# Designing a minibinder against an Acinetobacter DUF2237 protein

A phenylalanine sits on a loop of our target, with a proline on one side and a glutamate just beyond. The target is a DUF2237 domain-containing protein from Acinetobacter, and the binder is a 64-residue, three-helix miniprotein. Every structure and binding effect here comes from calculation, not experiment.

Target sequence: MSIHPDPNINRLNVLGEPLSSCCFDPITGYFRNGFCHTATTDLGQHTVCAQMTSEFLNYSQKVGNDLITPFPEAGFPGLKPGDFWCICVTRWVDAYQDGYAPPIKIQACHQAALSYVPLDVLMDYAV

Starting binder: QRLTYEEMERIAEKLLEFAPGNPELRSKIKEYLIIVRALKESGDEKYYEEAKKELEELIMNMDF

Co-folded model of the target and the binder:
């Protein structure tokens, strides 16, 4: 099985360094391989490694992205405060604009996120 | 154990519940449902692997 997305998509983080892992427990990522890797097929652009907070999880549920409820048939465990997860970059940007953006693991955010949000904004949330 | 077309249908219906306010994704799920329901009725095994792969791709493209 190929775990390689688009050969034209690099594996660099937002700092231009090799992409670090986001989390293996719960195992996250568009490819469920623990990294915020992406591909042209990744319509959601799951490129931001975010640390869940109660505030963000509740906000996300209210705006139609329920990250709390488990969906085992789809391999989604449901998230709790403190879990790291590769979230859709536009969902992170919406949360930022609404005042609910969670902290991020900057080294694990894929460089493609920079097409949606400036680096200096992301750096303000780095943990 | 092998997913049935009925199970693929149920999973896709549940995916739709997890995608409120995402019209592009909802449209793709609805198109998939039309296809899988036809396969469920016909029992045609020729397209089984394609239907399974398409469901996996929908799951991968959920916001979660």
């Amino acid at each position: 099985m190929s775990i390689h997305p688009d050969p034209n998509i690099n594996r660099l983080n937002v700092l231009g360094e090799p992409l670090s892992s986001c989390c293996f427990d719960p195992i996250t990522g568009y490819f469920r391989n623990g990294f915020c890797h992406t591909a042209t097929t990744d319509l959601g652009q799951h490129t931001v490694c975010a640390q869940m907070t109660s505030e963000f999880l509740n906000y996300s549920q209210k705006v139609g992205n329920d990250l709390i409820t488990p969906f085992p048939e789809a391999g989604f465990p449901g998230l709790k405060p403190g879990d790291f997860w590769c979230i859709c970059v536009t969902r992170w940007v919406d949360a930022y604009q609404d005042g609910y953006a969670p902290p991020i693991k900057i080294q694990a955010c894929h460089q493609a996120a920079l097409s949606y949000v400036p680096l200096d904004v992301l750096m303000d949330y780095a943990v | 154990q092998r997913l049935t077309y009925e199970e693929m249908e149920r999973i896709a219906e549940k995916l739709l519940e997890f995608a409120p306010g995402n019209p592009e994704l909802r449209s793709k799920i609805k198109e998939y449902l039309i296809i899988v329901r036809a396969l469920k009725e016909s029992g045609d095994e020729k397209y089984y692997e394609e239907a399974k792969k398409e469901l996996e791709e929908l799951i991968m493209n959920m916001d979660f």

That phenylalanine is target F71, and the binder's first helix lies against it. The end of helix 3 meets target Y30, F31 and L43, while the binder's short tail reaches target H46, F76 and R91. Each candidate makes one or more substitutions in the running best, which begins as the starting binder.

## L15→M

What happens when a leucine in helix 1 becomes methionine?

Prediction: Binding is stronger, and this candidate becomes the running best. Both side chains pack against target F71, so the contacts alone do not explain the gain. Methionine is unbranched and flexible, and may settle more comfortably against the ring.

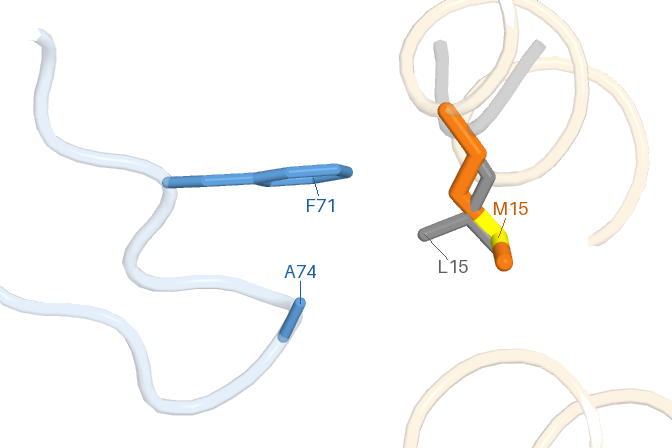
L15→M beside target F71 and A74, with the old side chain in gray, the new one in orange and target residues in blue. Dashes in these pictures mark polar contacts in a single prediction; the description keeps to bonds found in a majority of the models.

## G21→S + D63→L + F64→L

Can the binder take a serine in the loop after helix 1, plus two leucines in its tail?

Prediction: The loss is large, and the candidate is dropped. Binder G21 had grazed target G64 and R91. Binder D63 packed on target C88 and formed a salt bridge with R91, while binder F64 lay against target F71, A74 and F76. The new complex cannot be placed reliably, so we cannot say what replaces these contacts, although leucine has no charge to offer an arginine.

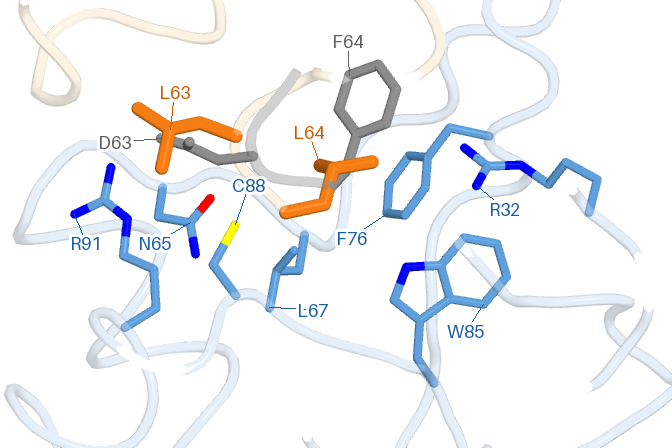
F64→L and D63→L, with target residues including F76, C88 and R91.

## D63→N

How does an amide compare with the tail's aspartate?

Prediction: Binding is weaker, so D63 stays. The asparagine leaves target C88 and R91, packs on target N65 and makes a backbone hydrogen bond to target H46. Since the two side chains are nearly the same size, the lost charge pairing is the likely cause.

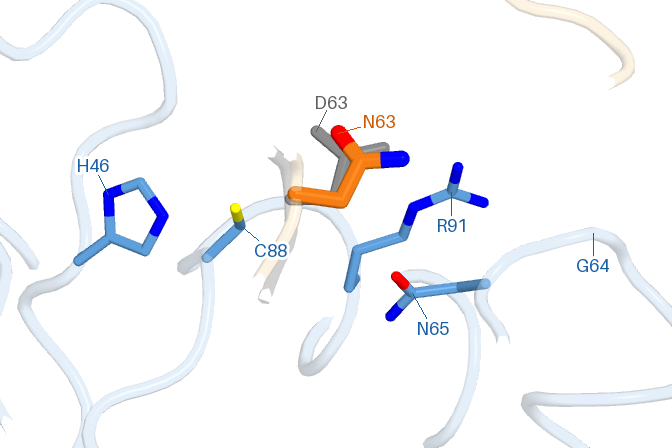
D63→N among target H46, G64, N65, C88 and R91.

## F18→W + D63→E + F64→K

What if a helix 1 ring grows, the tail's acid lengthens and the terminal residue becomes lysine?

Prediction: Binding is much weaker, and none of these is kept. Binder E63 preserves the salt bridge to target R91. Binder W18 still covers target T69 and F71, trading D66 for P70. Binder K64 gives up target F71 and A74 for hydrogen bonds to R32, N65 and D66, and binder M62 loses its backbone bond to target H46. Putting a charge into a nonpolar patch may be costly, but the substitutions cannot be judged separately.

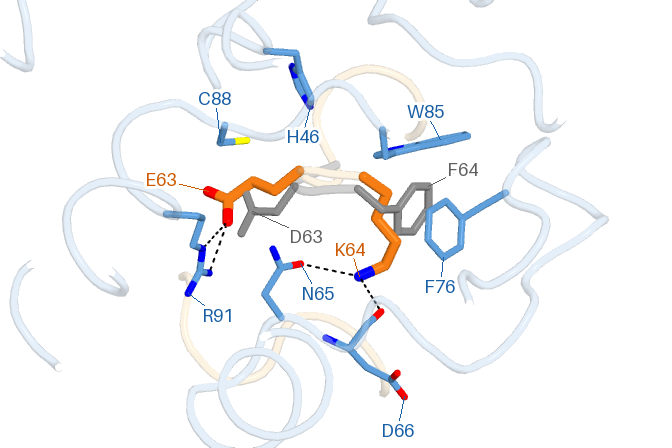
F64→K and D63→E, with target residues including N65, D66, F76 and R91.

## K53→E

Does reversing a charge in helix 3 matter?

Prediction: Binding is essentially unchanged, and the running best keeps K53. Neither side chain holds a lasting contact with the target, which probably explains the indifference.

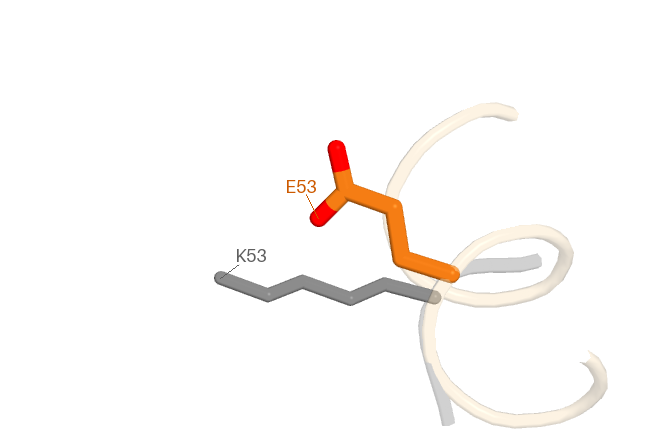
K53→E, with no target residue near enough to be drawn.

## P20→R

What follows when arginine replaces the proline in the loop after helix 1?

Prediction: This is a gain, and R20 joins M15 in the running best. The proline packed against target G64, whereas the arginine only brushes it, so no new contact accounts for the result. Removing proline's backbone constraint might let the loop sit more favorably.

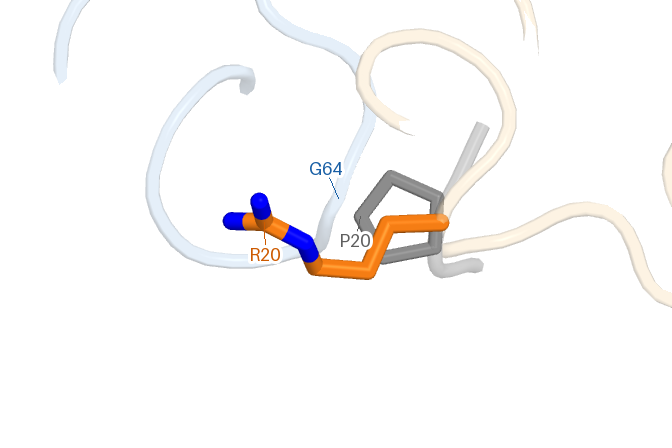
P20→R next to target G64.

## R20→P + E57→R + F64→Y

Suppose the proline returns, helix 3 gains an arginine and the terminal ring gains a hydroxyl?

Prediction: A large loss results, and the running best stands. Neither P20 nor R57 of the binder engages the target steadily. Binder Y64 keeps target F71 and F76 but leaves A74, and its backbone bond moves from target W85 to H46. Undoing the previous gain probably contributes, and the hydroxyl may suit this nonpolar patch poorly.

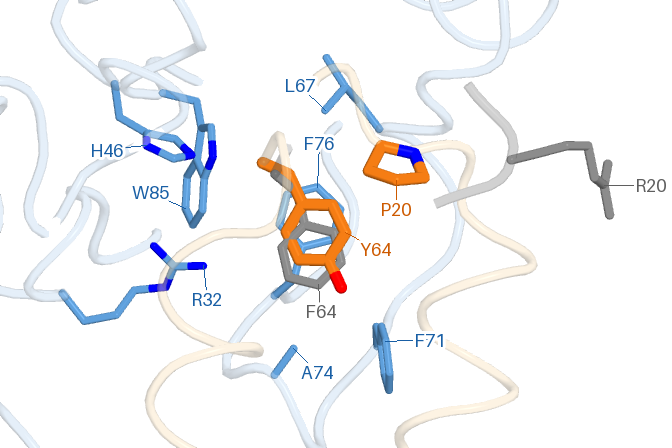
F64→Y and R20→P, with target residues including H46, F71, A74 and F76.

## S27→E + K52→A + E57→L

What do a glutamate in helix 2 and two nonpolar residues in helix 3 bring?

Prediction: Binding is stronger, and all three are carried forward. Binder positions 27 and 52 have no steady target contact before or after. Binder L57 lightly touches target Y30 and T41, which the glutamate did not, and binder N61 gains a hydrogen bond to Y30. A nonpolar neighbor may help seat that asparagine, but the gain belongs to the set.

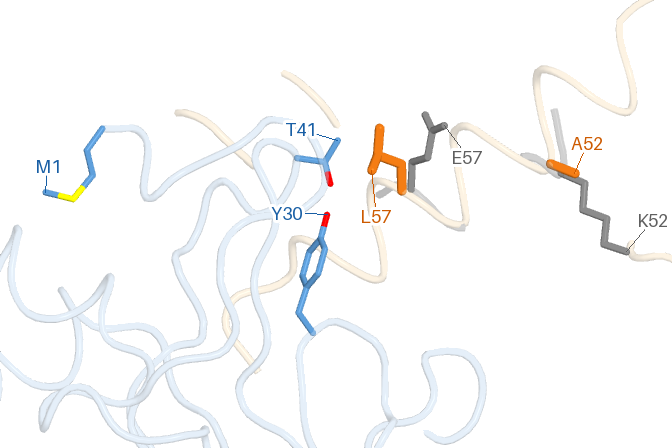
E57→L and K52→A, with target M1, Y30 and T41.

## E7→Q

What is the effect of neutralizing a glutamate early in helix 1?

Prediction: There is no appreciable change, and E7 remains. Neither residue at this position engages the target consistently, so the charge seems to matter little.

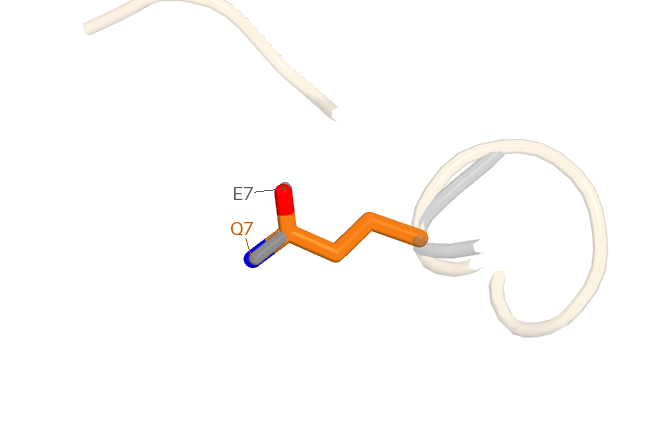
E7→Q, with no target residue within drawing range.

## F64→L

How does leucine fare at the terminus on its own?

Prediction: Binding holds about level, and the running best retains F64. The leucine lets go of target A74 but still packs on F71 and F76, and it makes backbone hydrogen bonds to target R32 and H46. A nonpolar side chain apparently suffices without a ring. This points toward G21→S or D63→L in the earlier predicted loss, though the surrounding binder has since changed.

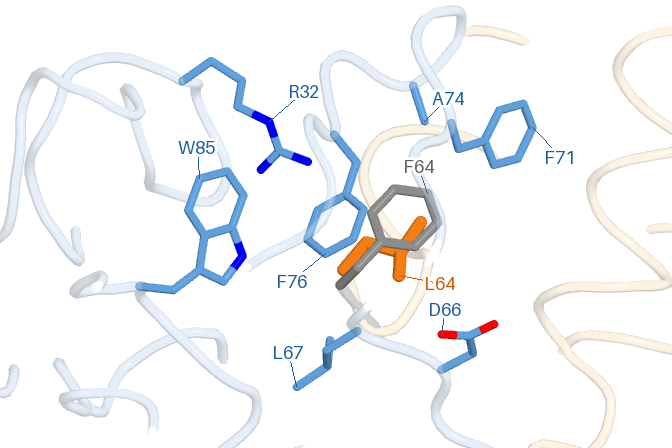
F64→L, with target residues including R32, F71, A74 and F76.

## I59→V + M60→R + F64→Y

What about a smaller residue and an arginine near the end of helix 3, with a terminal tyrosine?

Prediction: Binding is far weaker, and the candidate is set aside. Binder V59 reaches target A74 as the isoleucine did. Binder R60 keeps target Y30 but loses F31, and binder Y64 again leaves A74. Binder N61 also loses its hydrogen bond to target Y30, and binder K28 parts from target L43. The arginine or the tyrosine could be unsettling this end of the interface, but neither is isolated.

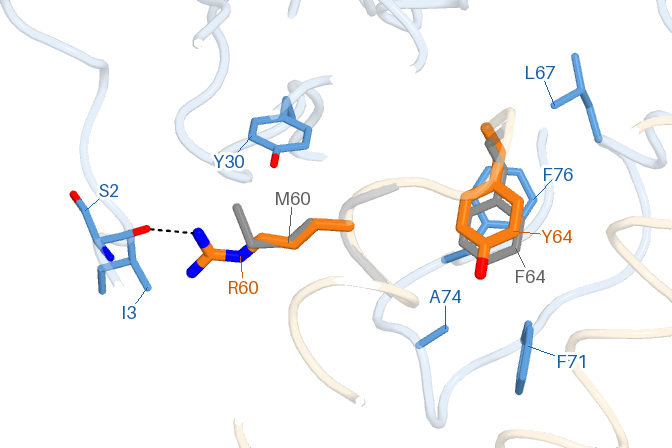
F64→Y and M60→R, with target residues including Y30, F71, A74 and F76.

## K14→P + N61→K + M62→I

What comes of a proline in helix 1, with lysine and isoleucine where helix 3 meets the tail?

Prediction: We see a large loss, so nothing carries over. Binder N61 had packed on target Y30 and L43, hydrogen bonding to Y30 and to the backbone of T41 and L43. The lysine holds none of this. Binder P14 still meets target F71, but it lacks the salt bridge to E73 and may distort the helix. Binder I62 loses the backbone bond to target H46, and binder G21 loses its bonds to target G64 and R91. Any of these could contribute.

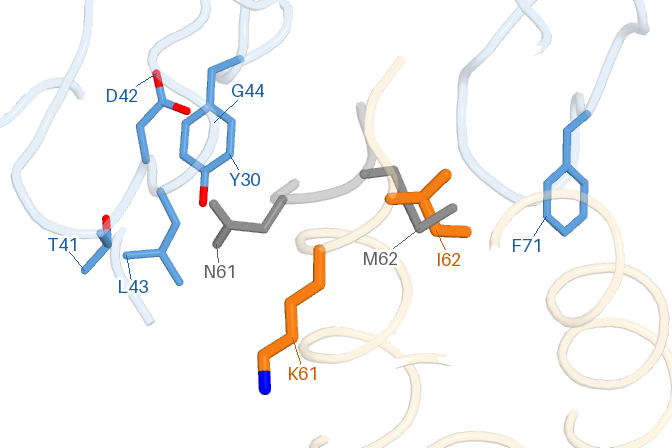
N61→K and M62→I, with target residues including Y30, T41, L43 and F71.

## K14→L + M15→F + F18→Y

How does helix 1 respond to a leucine and two new aromatic side chains?

Prediction: Binding is much weaker, and the running best is unchanged. All three still pack on target F71. Binder F15 adds target A74, and binder Y18 exchanges packing on target T69 for a hydrogen bond to the P70 backbone. However, binder L14 lies against target E73 without balancing its charge, and binder G21 loses its bond to target G64. The missing salt bridge or crowding around F71 may outweigh the additions.

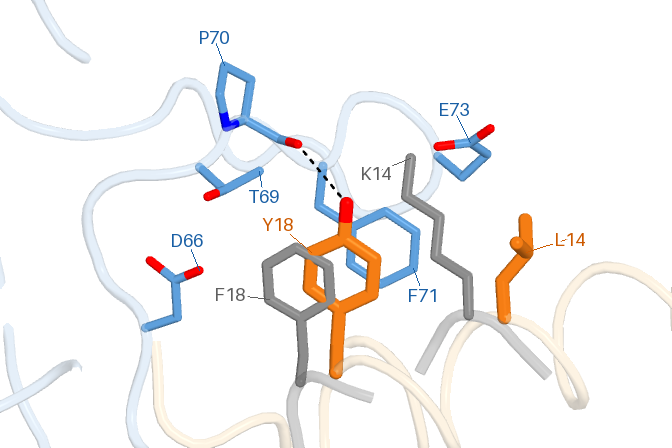
F18→Y and K14→L beside target D66, T69, P70, F71 and E73.

## M60→F

What does a ring do in place of the methionine in helix 3?

Prediction: The result is a loss, and M60 stays. The phenylalanine packs on target I3 and Y30, where methionine lay against Y30 and F31. Binder N61 loses its hydrogen bond to Y30, and binder K28 leaves target L43. The rigid ring may push the neighboring asparagine out of position.

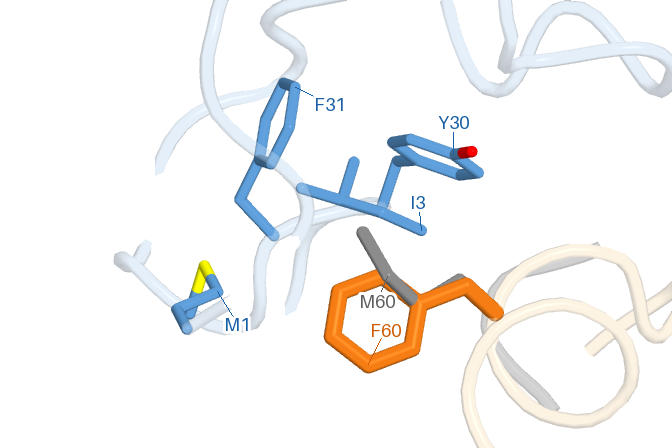
M60→F among target M1, I3, Y30 and F31.

## I59→V + D63→T + F64→Y

Where do valine and tyrosine lead when a threonine joins them in the tail?

Prediction: They lead to a large loss and are not adopted. Binder V59 stays on target A74, but the tail rearranges. Binder T63 moves to target R32, H46 and F76, with no salt bridge to R91. Binder Y64 abandons the patch around target F71 for N65, C88 and R91, and binder N61 loses its bond to target Y30. The result agrees with D63→N, though the missing acid is only one possible cause.

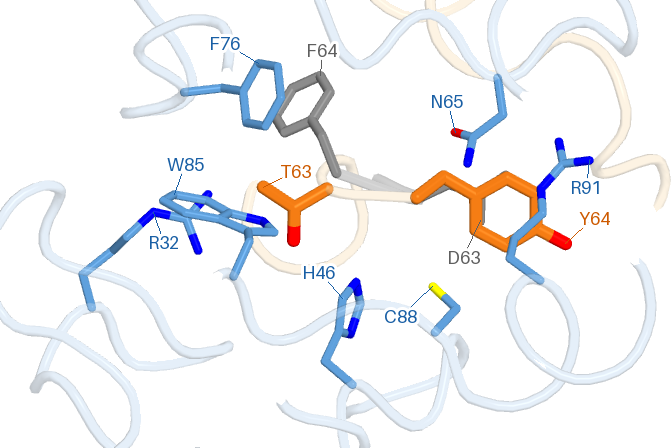
F64→Y and D63→T, with target residues including R32, N65, F76 and R91.

## M60→Q

How does glutamine compare with the helix 3 methionine?

Prediction: Binding is about the same, and the running best keeps M60. The glutamine packs on target Y30 and hydrogen bonds to its backbone. Contact with target F31 disappears, as does that between binder K28 and target L43, so neither seems essential. Unlike phenylalanine, this slender side chain leaves binder N61 bonded to Y30, which may explain the difference.

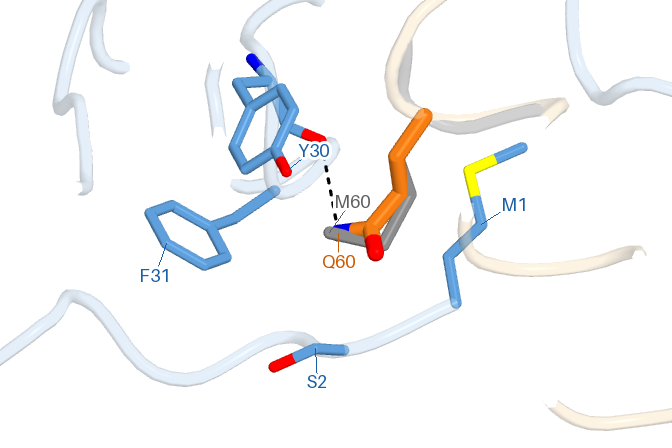
M60→Q among target M1, S2, Y30 and F31.

## I11→K + K14→Q + F18→M

What if one face of helix 1 takes lysine, glutamine and methionine together?

Prediction: The loss is large, and the original residues remain. Binder I11, K14 and F18 all packed on target F71, with K14 also pairing with target E73. No trustworthy arrangement emerges for the new complex, so its contacts are unknown. Thinning the nonpolar cover of F71 while removing the charge at binder position 14 is a plausible cause.

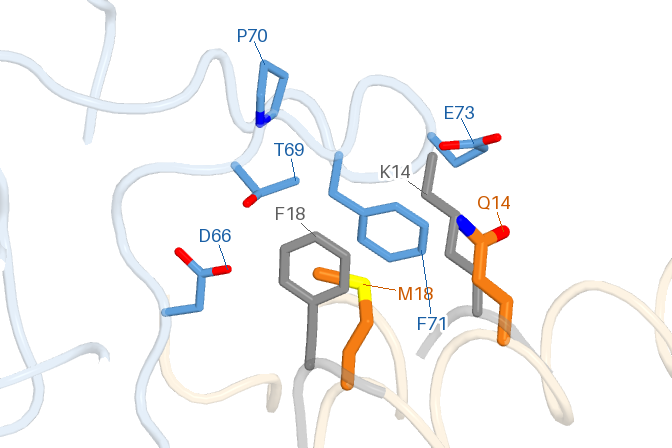
F18→M and K14→Q, with target D66, T69, P70, F71 and E73.

## N61→S

What happens when the asparagine closing helix 3 becomes a smaller polar residue?

Prediction: Binding is weaker, so N61 is retained. The serine only grazes target L43 and makes none of the hydrogen bonds to target Y30, T41 and L43. Binder K53 and E56 pick up target M1 and I3, apparently without compensating. Serine is probably too short to do the work of the amide, which can both donate and accept hydrogen bonds.

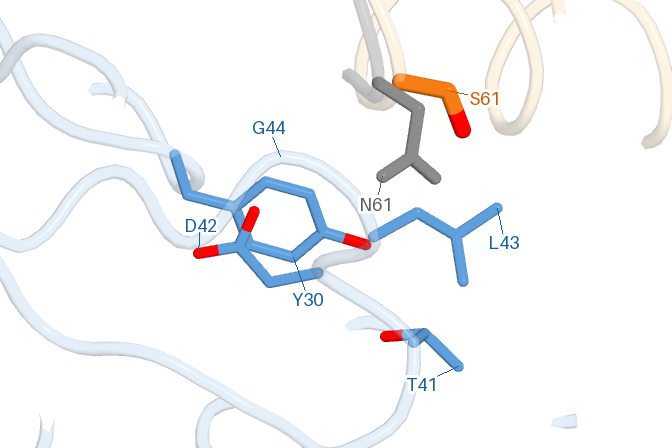
N61→S beside target Y30, T41, D42, L43 and G44.

## What this target wants from a binder

The best design carries L15→M + P20→R + S27→E + K52→A + E57→L. Its predicted binding is much stronger than that of the starting binder, and its interface is modelled with confidence.

Final binder: QRLTYEEMERIAEKMLEFARGNPELREKIKEYLIIVRALKESGDEKYYEEAAKELELLIMNMDF

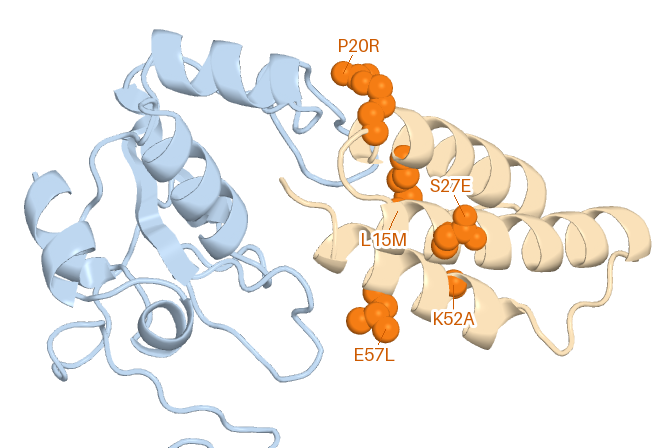
The final complex, with the target in pale blue, the binder in pale orange and side chains that differ from the start as orange spheres.

The predictions favor largely nonpolar cover for target F71, supplied by binder I11, M15 and F18, with K14 alongside to pair with target E73. Methionine is preferred to leucine at binder position 15, while the other residues on this face are changed only in groups. In the following loop, arginine is preferred to proline at position 20, and G21 bonds to target G64 and R91 through its backbone.

In helix 3, the predictions favor asparagine at position 61, bonding to target Y30 and the backbone of T41 and L43. Beside it, position 60 suits a flexible, uncharged side chain such as methionine or glutamine, and I59 rests on target A74. The tail does best with aspartate at position 63 facing target R91, and phenylalanine or leucine at position 64 against target F71 and F76.

The substitutions to avoid, on these predictions, are those that neutralize binder D63, shorten N61 or put phenylalanine at position 60. Tyrosine or lysine at position 64 and wholesale changes to the helix 1 face also call for caution, though that evidence comes only from combined substitutions.